# Antibody Fv variants against a GGDEF domain-containing protein

The surface covered by the starting antibody was a helical face of the target, a GGDEF domain-containing protein. It was acidic at one end and rich in lysine at the other, with a tyrosine, a leucine and a methionine in between. All structures and binding effects described here were predicted by computation, and none was measured.

Target sequence: MKSWLHEKAQNAAPDDTAMVLRTDMGGLKAINDTFGHAEGDYGIRTVSNVVQSITSNDEICVRTGGDEFCLIGIGKYADDEPQRRTERFLKTLEAVGRSPDKPYEITASIGWASAPYSENVVSELLKTADERMYENKLMRKKNRI

Starting Fv: VH: QVQLQESGPGLVKPSETLSLTCTVSGFSISKHLRHWVRQAPGKGLEWLGVIFPNRDTDYNTPFTSRLTISVDTSKNQFSLKLSSVTAADTAVYYCARTRGSVFDHWGQGTLVTVSS VL: EIVLTQSPDFQSVTPKEKVTITCRASQSLYNKLHWYQQKPDQSPKLLIKHASTLESGIPSRFSGSGSGTDFTLTINSLEAEDAATYYCQQLYDFPATFGQGTKLEIK

A model of the two together, with the target as the first chain:
């Protein structure tokens, strides 16, 4: 991440946009406790693969924790690009996360942020996206009864 | 600049409905969780409930039968109604918002006294 | 419901001394534990978020540490204006909960 950000900062255009998406896997503890850690690891890999599937060659996908991932991009993005990526992530995860071969569904929480590129903007966007991802997680927990 | 301000009657009779309004500015009401929290005189903070951007609500268990939180987007306001009040509902009432899991902004609070 | 237990309930402290307040959670919160200051007749004010991150505009004498279930708020050189009640708070899960509070008084 650090070297990628350094390289992108040297080549960034004045009108570039920074975009961050952050995800974490839902219900990982329950899957581990009920079905074992091998099934939890399968869930983590599934979420990772979906994030990678929506990451372009000019972007970076980073695992930021045991079940957390982020996508970072600096470039020319339409205003609705982060929303379109989020929609693609959720749709793809719904499709692959409902395997008839598994007794559980793989879900995730997601949040995003974007702004015009400037020095240190990515660190601010990472924080904002994390806050938004966590609010999404709280909404999902509320609905789990 | 984010601001929240409570308003409403400071005195409510037992068995009646306590009604408060929080007026907000400086943030999009559709992007944040909005909460009511209260504090009885000399006591700690007690979370009452939340209204989500999609207008879903979640209420603390003791209040589920008496509490309604609602929003008026045209006025940038959200409201609290607590029915069938008793002296035990005497408290300072705060509206607040969260970012992530953090209460980052609070109203100044309004004292509501429940008395005959 | 996640219970937050603070210690001590009350402390009388001399200016310039170091003050330590603890908060124990009934389950792991990771770093989702936050600290607030409340002066008489005022609303709570955020001091520390995510266990250890100082909020903008808060003096550097305040710091936070811990993770999981055990968290600490430290005031390294107490000032007279730090006389207040301090609360820890979580919204790791609903309902949101607060510790019972720690009142600091200046000798």
């Amino acid at each position: 991440m650090k070297s990628w950000l350094h390289e992108k900062a040297q080549n960034a255009a004045p009108d570039d946009t920074a975009m961050v998406l952050r995800t974490d896997m839902g219900g990982l503890k329950a899957i581990n406790d009920t079905f074992g850690h091998a099934e939890g690891d399968y869930g983590i890999r599934t979420v990772s693969n979906v994030v990678q599937s929506i990451t372009s060659n000019d972007e970076i996908c980073v695992r930021t924790g045991g079940d957390e991932f982020c996508l970072i991009g600096i470039g020319k993005y339409a205003d609705d690009e982060p929303q379109r990526r989020t929609e693609r992530f959720l749709k793809t995860l719904e499709a692959v996360g409902r395997s008839p071969d598994k007794p559980y569904e793989i879900t995730a929480s997601i949040g995003w942020a974007s702004a015009p590129y400037s020095e240190n903007v990515v660190s601010e966007l990472l924080k904002t996206a994390d806050e938004r991802m966590y609010e999404n997680k709280l909404m999902r927990k509320k609905n789990r009864i | 600049q984010v601001q929240l301000q409570e308003s409403g009657p400071g005195l409510v009779k037992p068995s009646e409905t306590l009604s408060l309004t929080c007026t907000v500015s400086g943030f999009s009401i559709s992007k944040h969780l909005r909460h009511w929290v209260r504090q009885a005189p000399g006591k700690g903070l007690e979370w009452l409930g939340v209204i989500f951007p999609n207008r879903d609500t979640d209420y603390n268990t003791p209040f589920t039968s008496r509490l309604t939180i609602s929003v008026d987007t045209s006025k940038n306001q959200f409201s609290l109604k607590l029915s069938s009040v008793t002296a035990a509902d005497t408290a300072v009432y705060y509206c607040a918002r969260t970012r992530g899991s953090v209460f980052d902004h609070w109203g100044q609070g309004t004292l509501v006294t429940v008395s005959s | 419901e996640i219970v937050l237990t603070q210690s001590p309930d009350f402390q009388s402290v001399t200016p310039k001394e170091k003050v330590t307040i603890t908060c124990r959670a009934s389950q792991s919160l990771y770093n989702k534990l936050h600290w607030y200051q409340q002066k008489p007749d005022q609303s709570p004010k955020l001091l520390i978020k995510h266990a250890s991150t100082l909020e903008s505009g808060i003096p550097s004498r305040f710091s936070g540490s811990g993770s999981g279930t055990d968290f600490t708020l430290t005031i390294n050189s107490l000032e007279a204006e730090d006389a207040a009640t301090y609360y820890c708070q979580q919204l790791y899960d609903f309902p949101a909960t607060f510790g019972q509070g720690t009142k600091l008084e200046i000798k």

Numbering is sequential along each chain. Antibody residues are marked heavy or light, and the rest belong to the target. Each mutant was made from and compared with the reference, meaning the best design so far, initially the starting Fv.

## Heavy R99K

As a variant of the reference, heavy R99K was predicted to be a far weaker binder. Heavy Arg99, in CDR-H3, had lain against Glu131 and formed a salt bridge with it, whereas the lysine mutant could not be placed reliably on the target. Positive charge alone was apparently insufficient, perhaps because arginine reaches farther and can meet a carboxylate with paired hydrogen bonds. Arginine stayed.

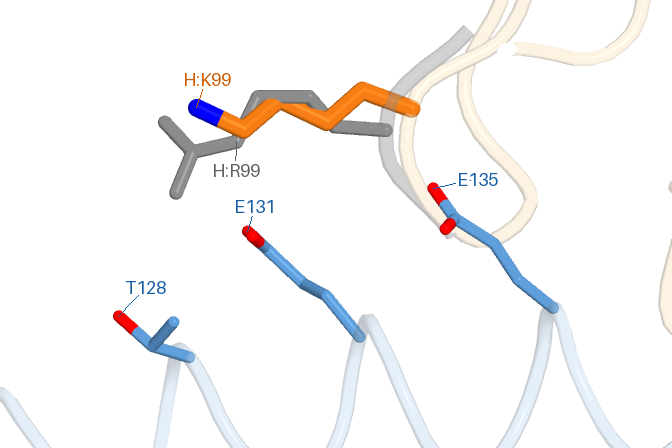
Heavy R99K near Thr128, Glu131 and Glu135, with the old side chain gray, the new one orange and target residues blue. Dashes in these pictures mark polar contacts in a single prediction; the description keeps to bonds found in a majority of the models.

## Light K32V

With light K32V, the modelled antibody held the target far less firmly. Light Lys32, in CDR-L1, had paired with Asp130 and rested against Tyr134. No dependable binding geometry emerged for the mutant, plausibly because valine lacks both the charge and the length for those contacts. The change was dropped.

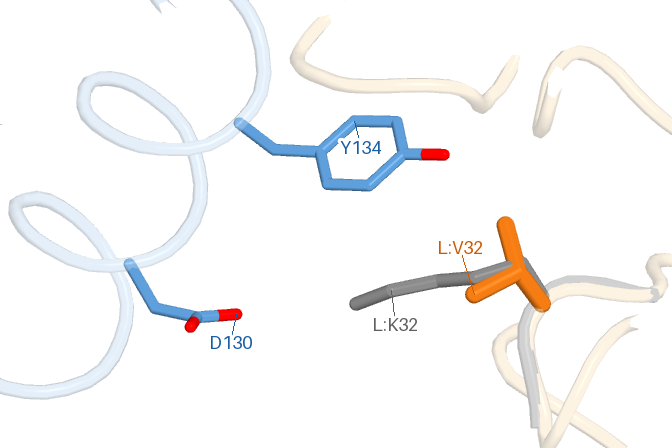
Light K32V laid onto the earlier design's pose, with target Asp130 and Tyr134.

## Heavy V102I

Had heavy V102I been adopted, the target would have been held more weakly, according to the prediction. Heavy Val102, in CDR-H3, had no consistent target contact, and the mutant's placement was uncertain, so contacts did not explain the loss. The extra carbon may have disturbed the loop's own packing. Valine was retained.

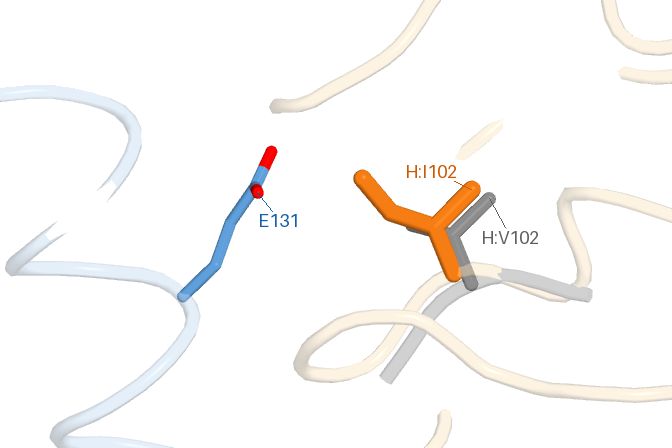
Heavy V102I, shown with target Glu131.

## Light F94L

The computed ranking placed light F94L above the reference. Light Phe94, in CDR-L3, had pressed against Leu138 and Lys142, which leucine only grazed. Elsewhere, heavy Phe52 gained contact with Leu138, and light Tyr92 lost a backbone hydrogen bond to Lys141. The smaller side chain may have let the antibody settle better on the helix, although this mixed exchange left the cause unclear. The mutant became the reference.

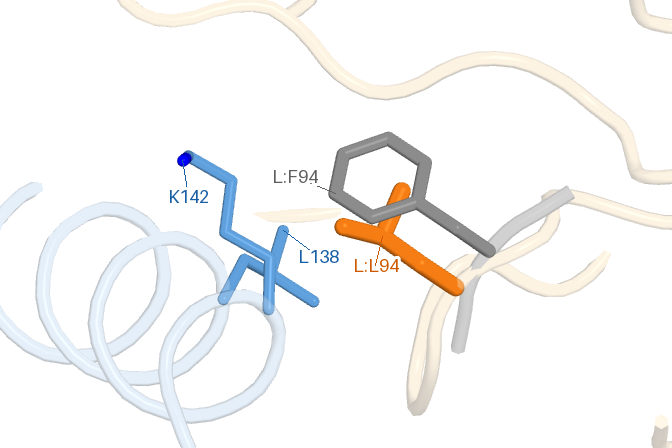
Light F94L, shown with target Leu138 and Lys142.

## Light L94G

As long as light L94G was included, the antibody was expected to underperform the reference by a wide margin. Light Leu94 had only brushed Leu138 and Lys142, yet without it the model found no reliable bound arrangement. Glycine may have left a gap or made CDR-L3 too flexible. Leucine stayed.

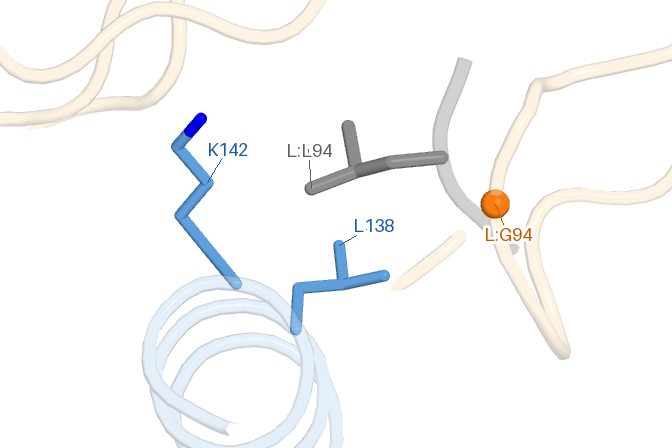
Light L94G beside target Leu138 and Lys142.

## Heavy L33F

The model indicated that heavy L33F strengthened the interface. Heavy Leu33, in CDR-H1, had contacted only Glu135, while phenylalanine also reached Leu138 and Met139. Heavy Phe52 gave up its contact with Leu138. The broad ring probably covered the hydrophobic middle of the helix more fully, and the change was carried forward with light F94L.

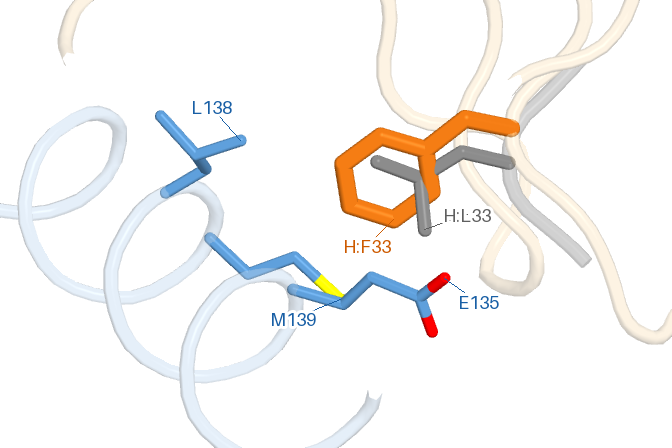
Heavy L33F, shown with target Glu135, Leu138 and Met139.

## Light L94V

The light L94V mutant was predicted to be about as effective a binder as the reference. Valine skimmed Leu138 much as leucine had. Tyr134 picked up packing from heavy Ser101 and a backbone hydrogen bond from light Tyr92, while heavy Asp58 lost contact with Lys142. Either branched aliphatic side chain seemed adequate here, and leucine was kept.

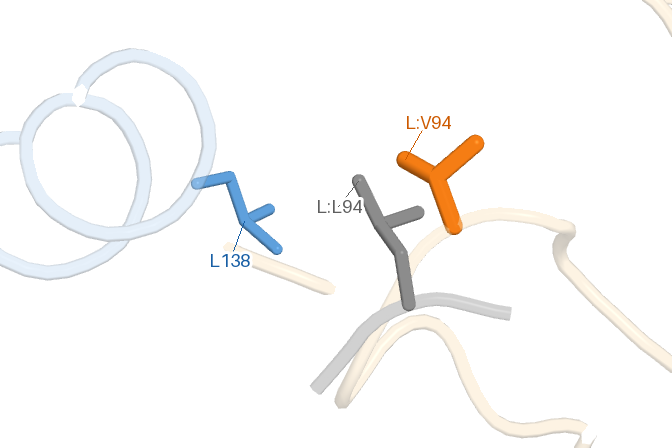
Light L94V beside target Leu138.

## Light D93Q

With light D93Q, the modelled antibody held the target about as firmly. In the reference, light Asp93 of CDR-L3 lay against Lys141 and formed a salt bridge with it. Glutamine instead made glancing contact with Tyr134 and Leu138, and light Tyr92 gained a backbone hydrogen bond to Tyr134. The salt bridge appeared to be of little value or easily offset. The reference was unchanged.

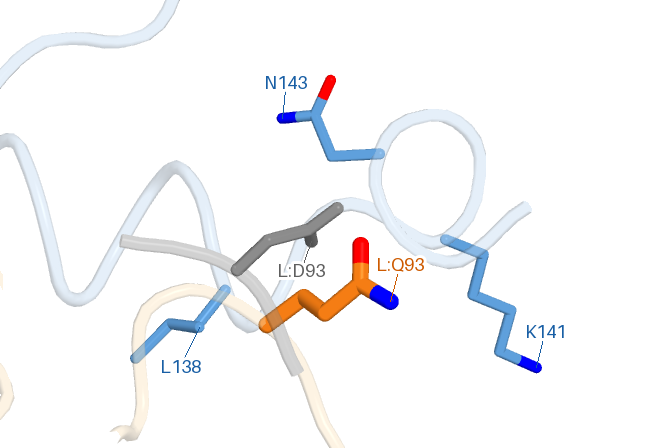
Light D93Q, shown with target Leu138, Lys141 and Asn143.

## Heavy I29V

Adopting heavy I29V was expected to leave the target held about equally tightly. Neither isoleucine nor valine made lasting contact with the target from this CDR-H1 position, and the loop apparently tolerated one less carbon. Isoleucine remained.

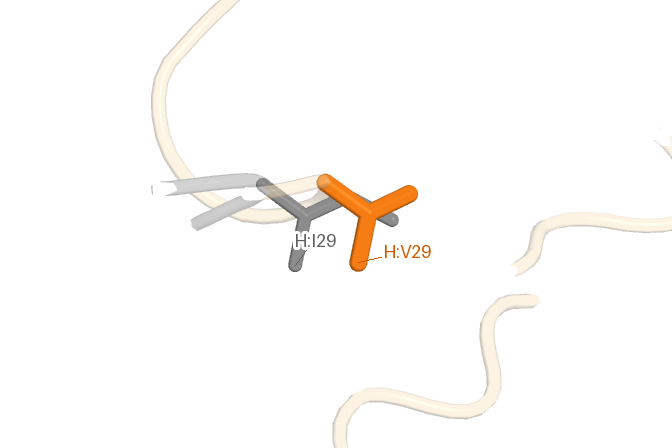
Heavy I29V, with no target residue close enough to be drawn.

## Heavy G100Y

The prediction placed heavy G100Y far below the reference. Heavy Gly100, in CDR-H3, had made a backbone hydrogen bond to Glu135, and the mutant had no well-defined position on the target. A backbone lying so close to the helix probably left little room for a ring, or needed a conformation that favors glycine. The change was discarded.

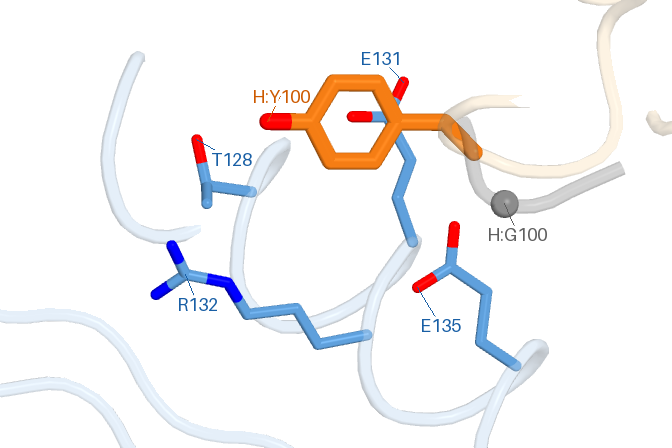
Heavy G100Y, shown with target Thr128, Glu131, Arg132 and Glu135.

## Heavy R55G

With heavy R55G included, the antibody was predicted to track the reference closely. Heavy Arg55, in CDR-H2, had no persistent partner on the target, and glycine had none either. That probably explained why losing a long, charged side chain mattered so little. The change was not carried forward.

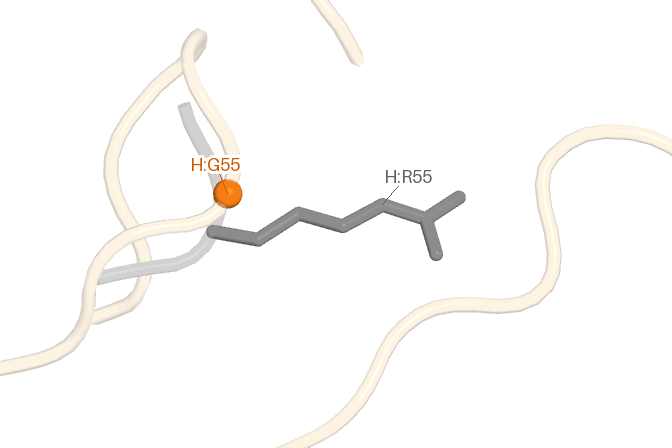
Heavy R55G, with no target residue near enough to appear.

## Light D93E

According to the model, light D93E left the strength of the interface essentially intact. Glutamate kept the negative charge but lost aspartate's packing and salt bridge with Lys141, making only faint contact with Leu138. A backbone hydrogen bond between heavy Thr57 and Lys142 also disappeared. Together with the glutamine mutant, this suggested that the Lys141 pairing was dispensable. Aspartate stayed.

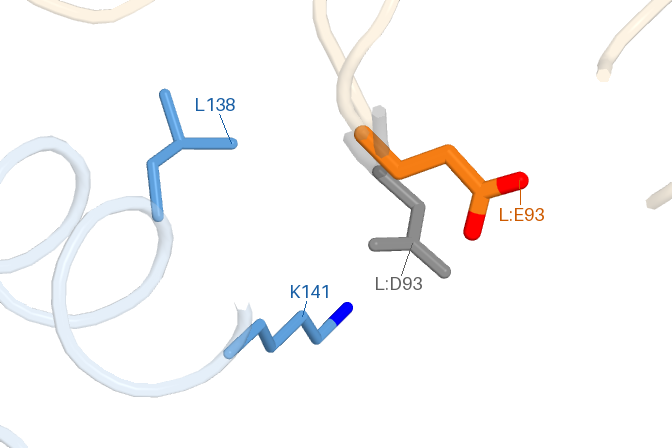
Light D93E beside target Leu138 and Lys141.

## Light Y30K

As a variant of the reference, light Y30K was a stronger predicted binder. Light Tyr30, in CDR-L1, had scarcely reached Asp67, in a target loop. Lysine formed salt bridges with both Asp67 and the neighboring strand residue Glu68. Its flexible, positively charged side chain likely suited this acidic patch beside the helix better than a neutral ring did. This mutant became the reference.

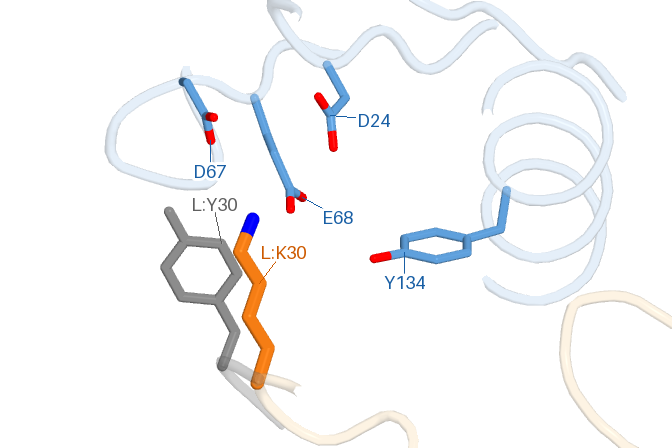
Light Y30K, shown with target Asp24, Asp67, Glu68 and Tyr134.

## Heavy F33S

With heavy F33S, the antibody held the target less firmly in the model. Heavy Phe33 had covered Glu135, Leu138 and Met139, and serine maintained none of those contacts. Predicted binding thus rose from leucine to phenylalanine and fell with serine, consistent with a preference for a large hydrophobic surface here. Phenylalanine was retained.

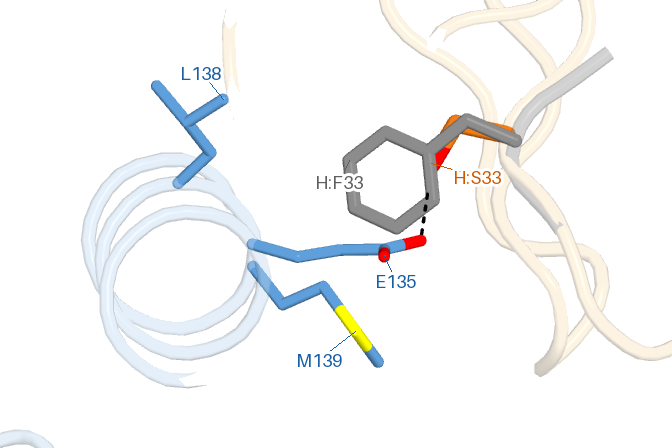
Heavy F33S, shown with target Glu135, Leu138 and Met139.

## Heavy S101T

With heavy S101T adopted, the target was expected to be held more tightly. Heavy Ser101, in CDR-H3, had touched Tyr134 in some earlier designs but had no stable contact in the reference. Threonine packed against that tyrosine. Its added methyl group probably supplied nonpolar surface, and its branching may have steadied the loop. The change was kept.

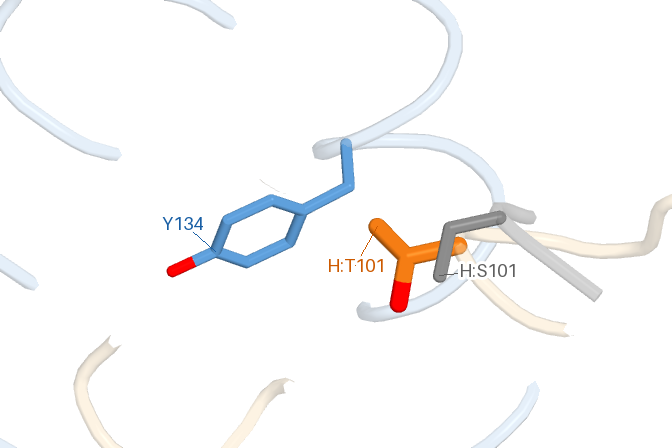
Heavy S101T beside target Tyr134.

## Heavy L33F/S101T with light Y30K/F94L

The best design overall combined heavy L33F/S101T with light Y30K/F94L. Its predicted binding was far better than that of the starting Fv, and its interface was modelled with confidence.

Final Fv: VH: QVQLQESGPGLVKPSETLSLTCTVSGFSISKHFRHWVRQAPGKGLEWLGVIFPNRDTDYNTPFTSRLTISVDTSKNQFSLKLSSVTAADTAVYYCARTRGTVFDHWGQGTLVTVSS VL: EIVLTQSPDFQSVTPKEKVTITCRASQSLKNKLHWYQQKPDQSPKLLIKHASTLESGIPSRFSGSGSGTDFTLTINSLEAEDAATYYCQQLYDLPATFGQGTKLEIK

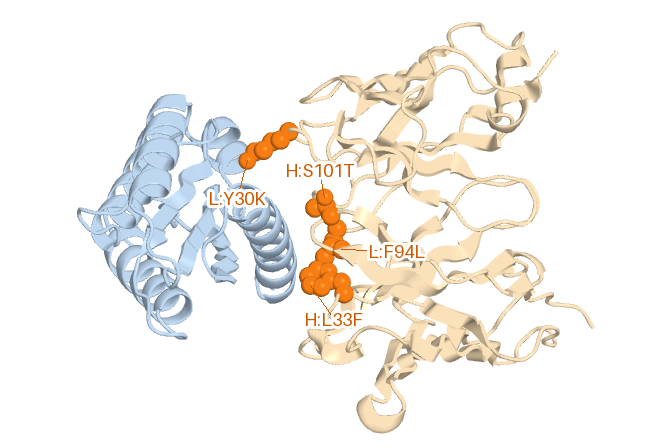
The final complex, with the target pale blue, the antibody pale orange and side chains that differ from the start as orange spheres.

## What the target wanted from a binder

The predictions favored long, positively charged side chains facing the target's acidic residues: heavy Arg99 at Glu131, light Lys32 at Asp130, and light Lys30, which reached Asp24 as well as Asp67 and Glu68 in the final complex. They also favored glycine at heavy position 100, whose backbone bonded to Glu135.

Over the hydrophobic middle of the helix, they favored a broad ring at heavy position 33, threonine at heavy 101 against Tyr134, and leucine or valine at light 94 beside Leu138. Heavy Phe52, Asn54 and Asp56 and light Leu91 and Tyr92 completed the interface but were never varied. Light position 93 tolerated losing its salt bridge, and heavy 29 and 55 tolerated the smaller residues tried.

The predictions argued most strongly against lysine at heavy 99, a bulky ring at heavy 100, a short neutral side chain at light 32 and glycine at light 94. They also disfavored a small polar residue at heavy 33 and extra bulk at heavy 102, even though the valine there made no regular contact with the target.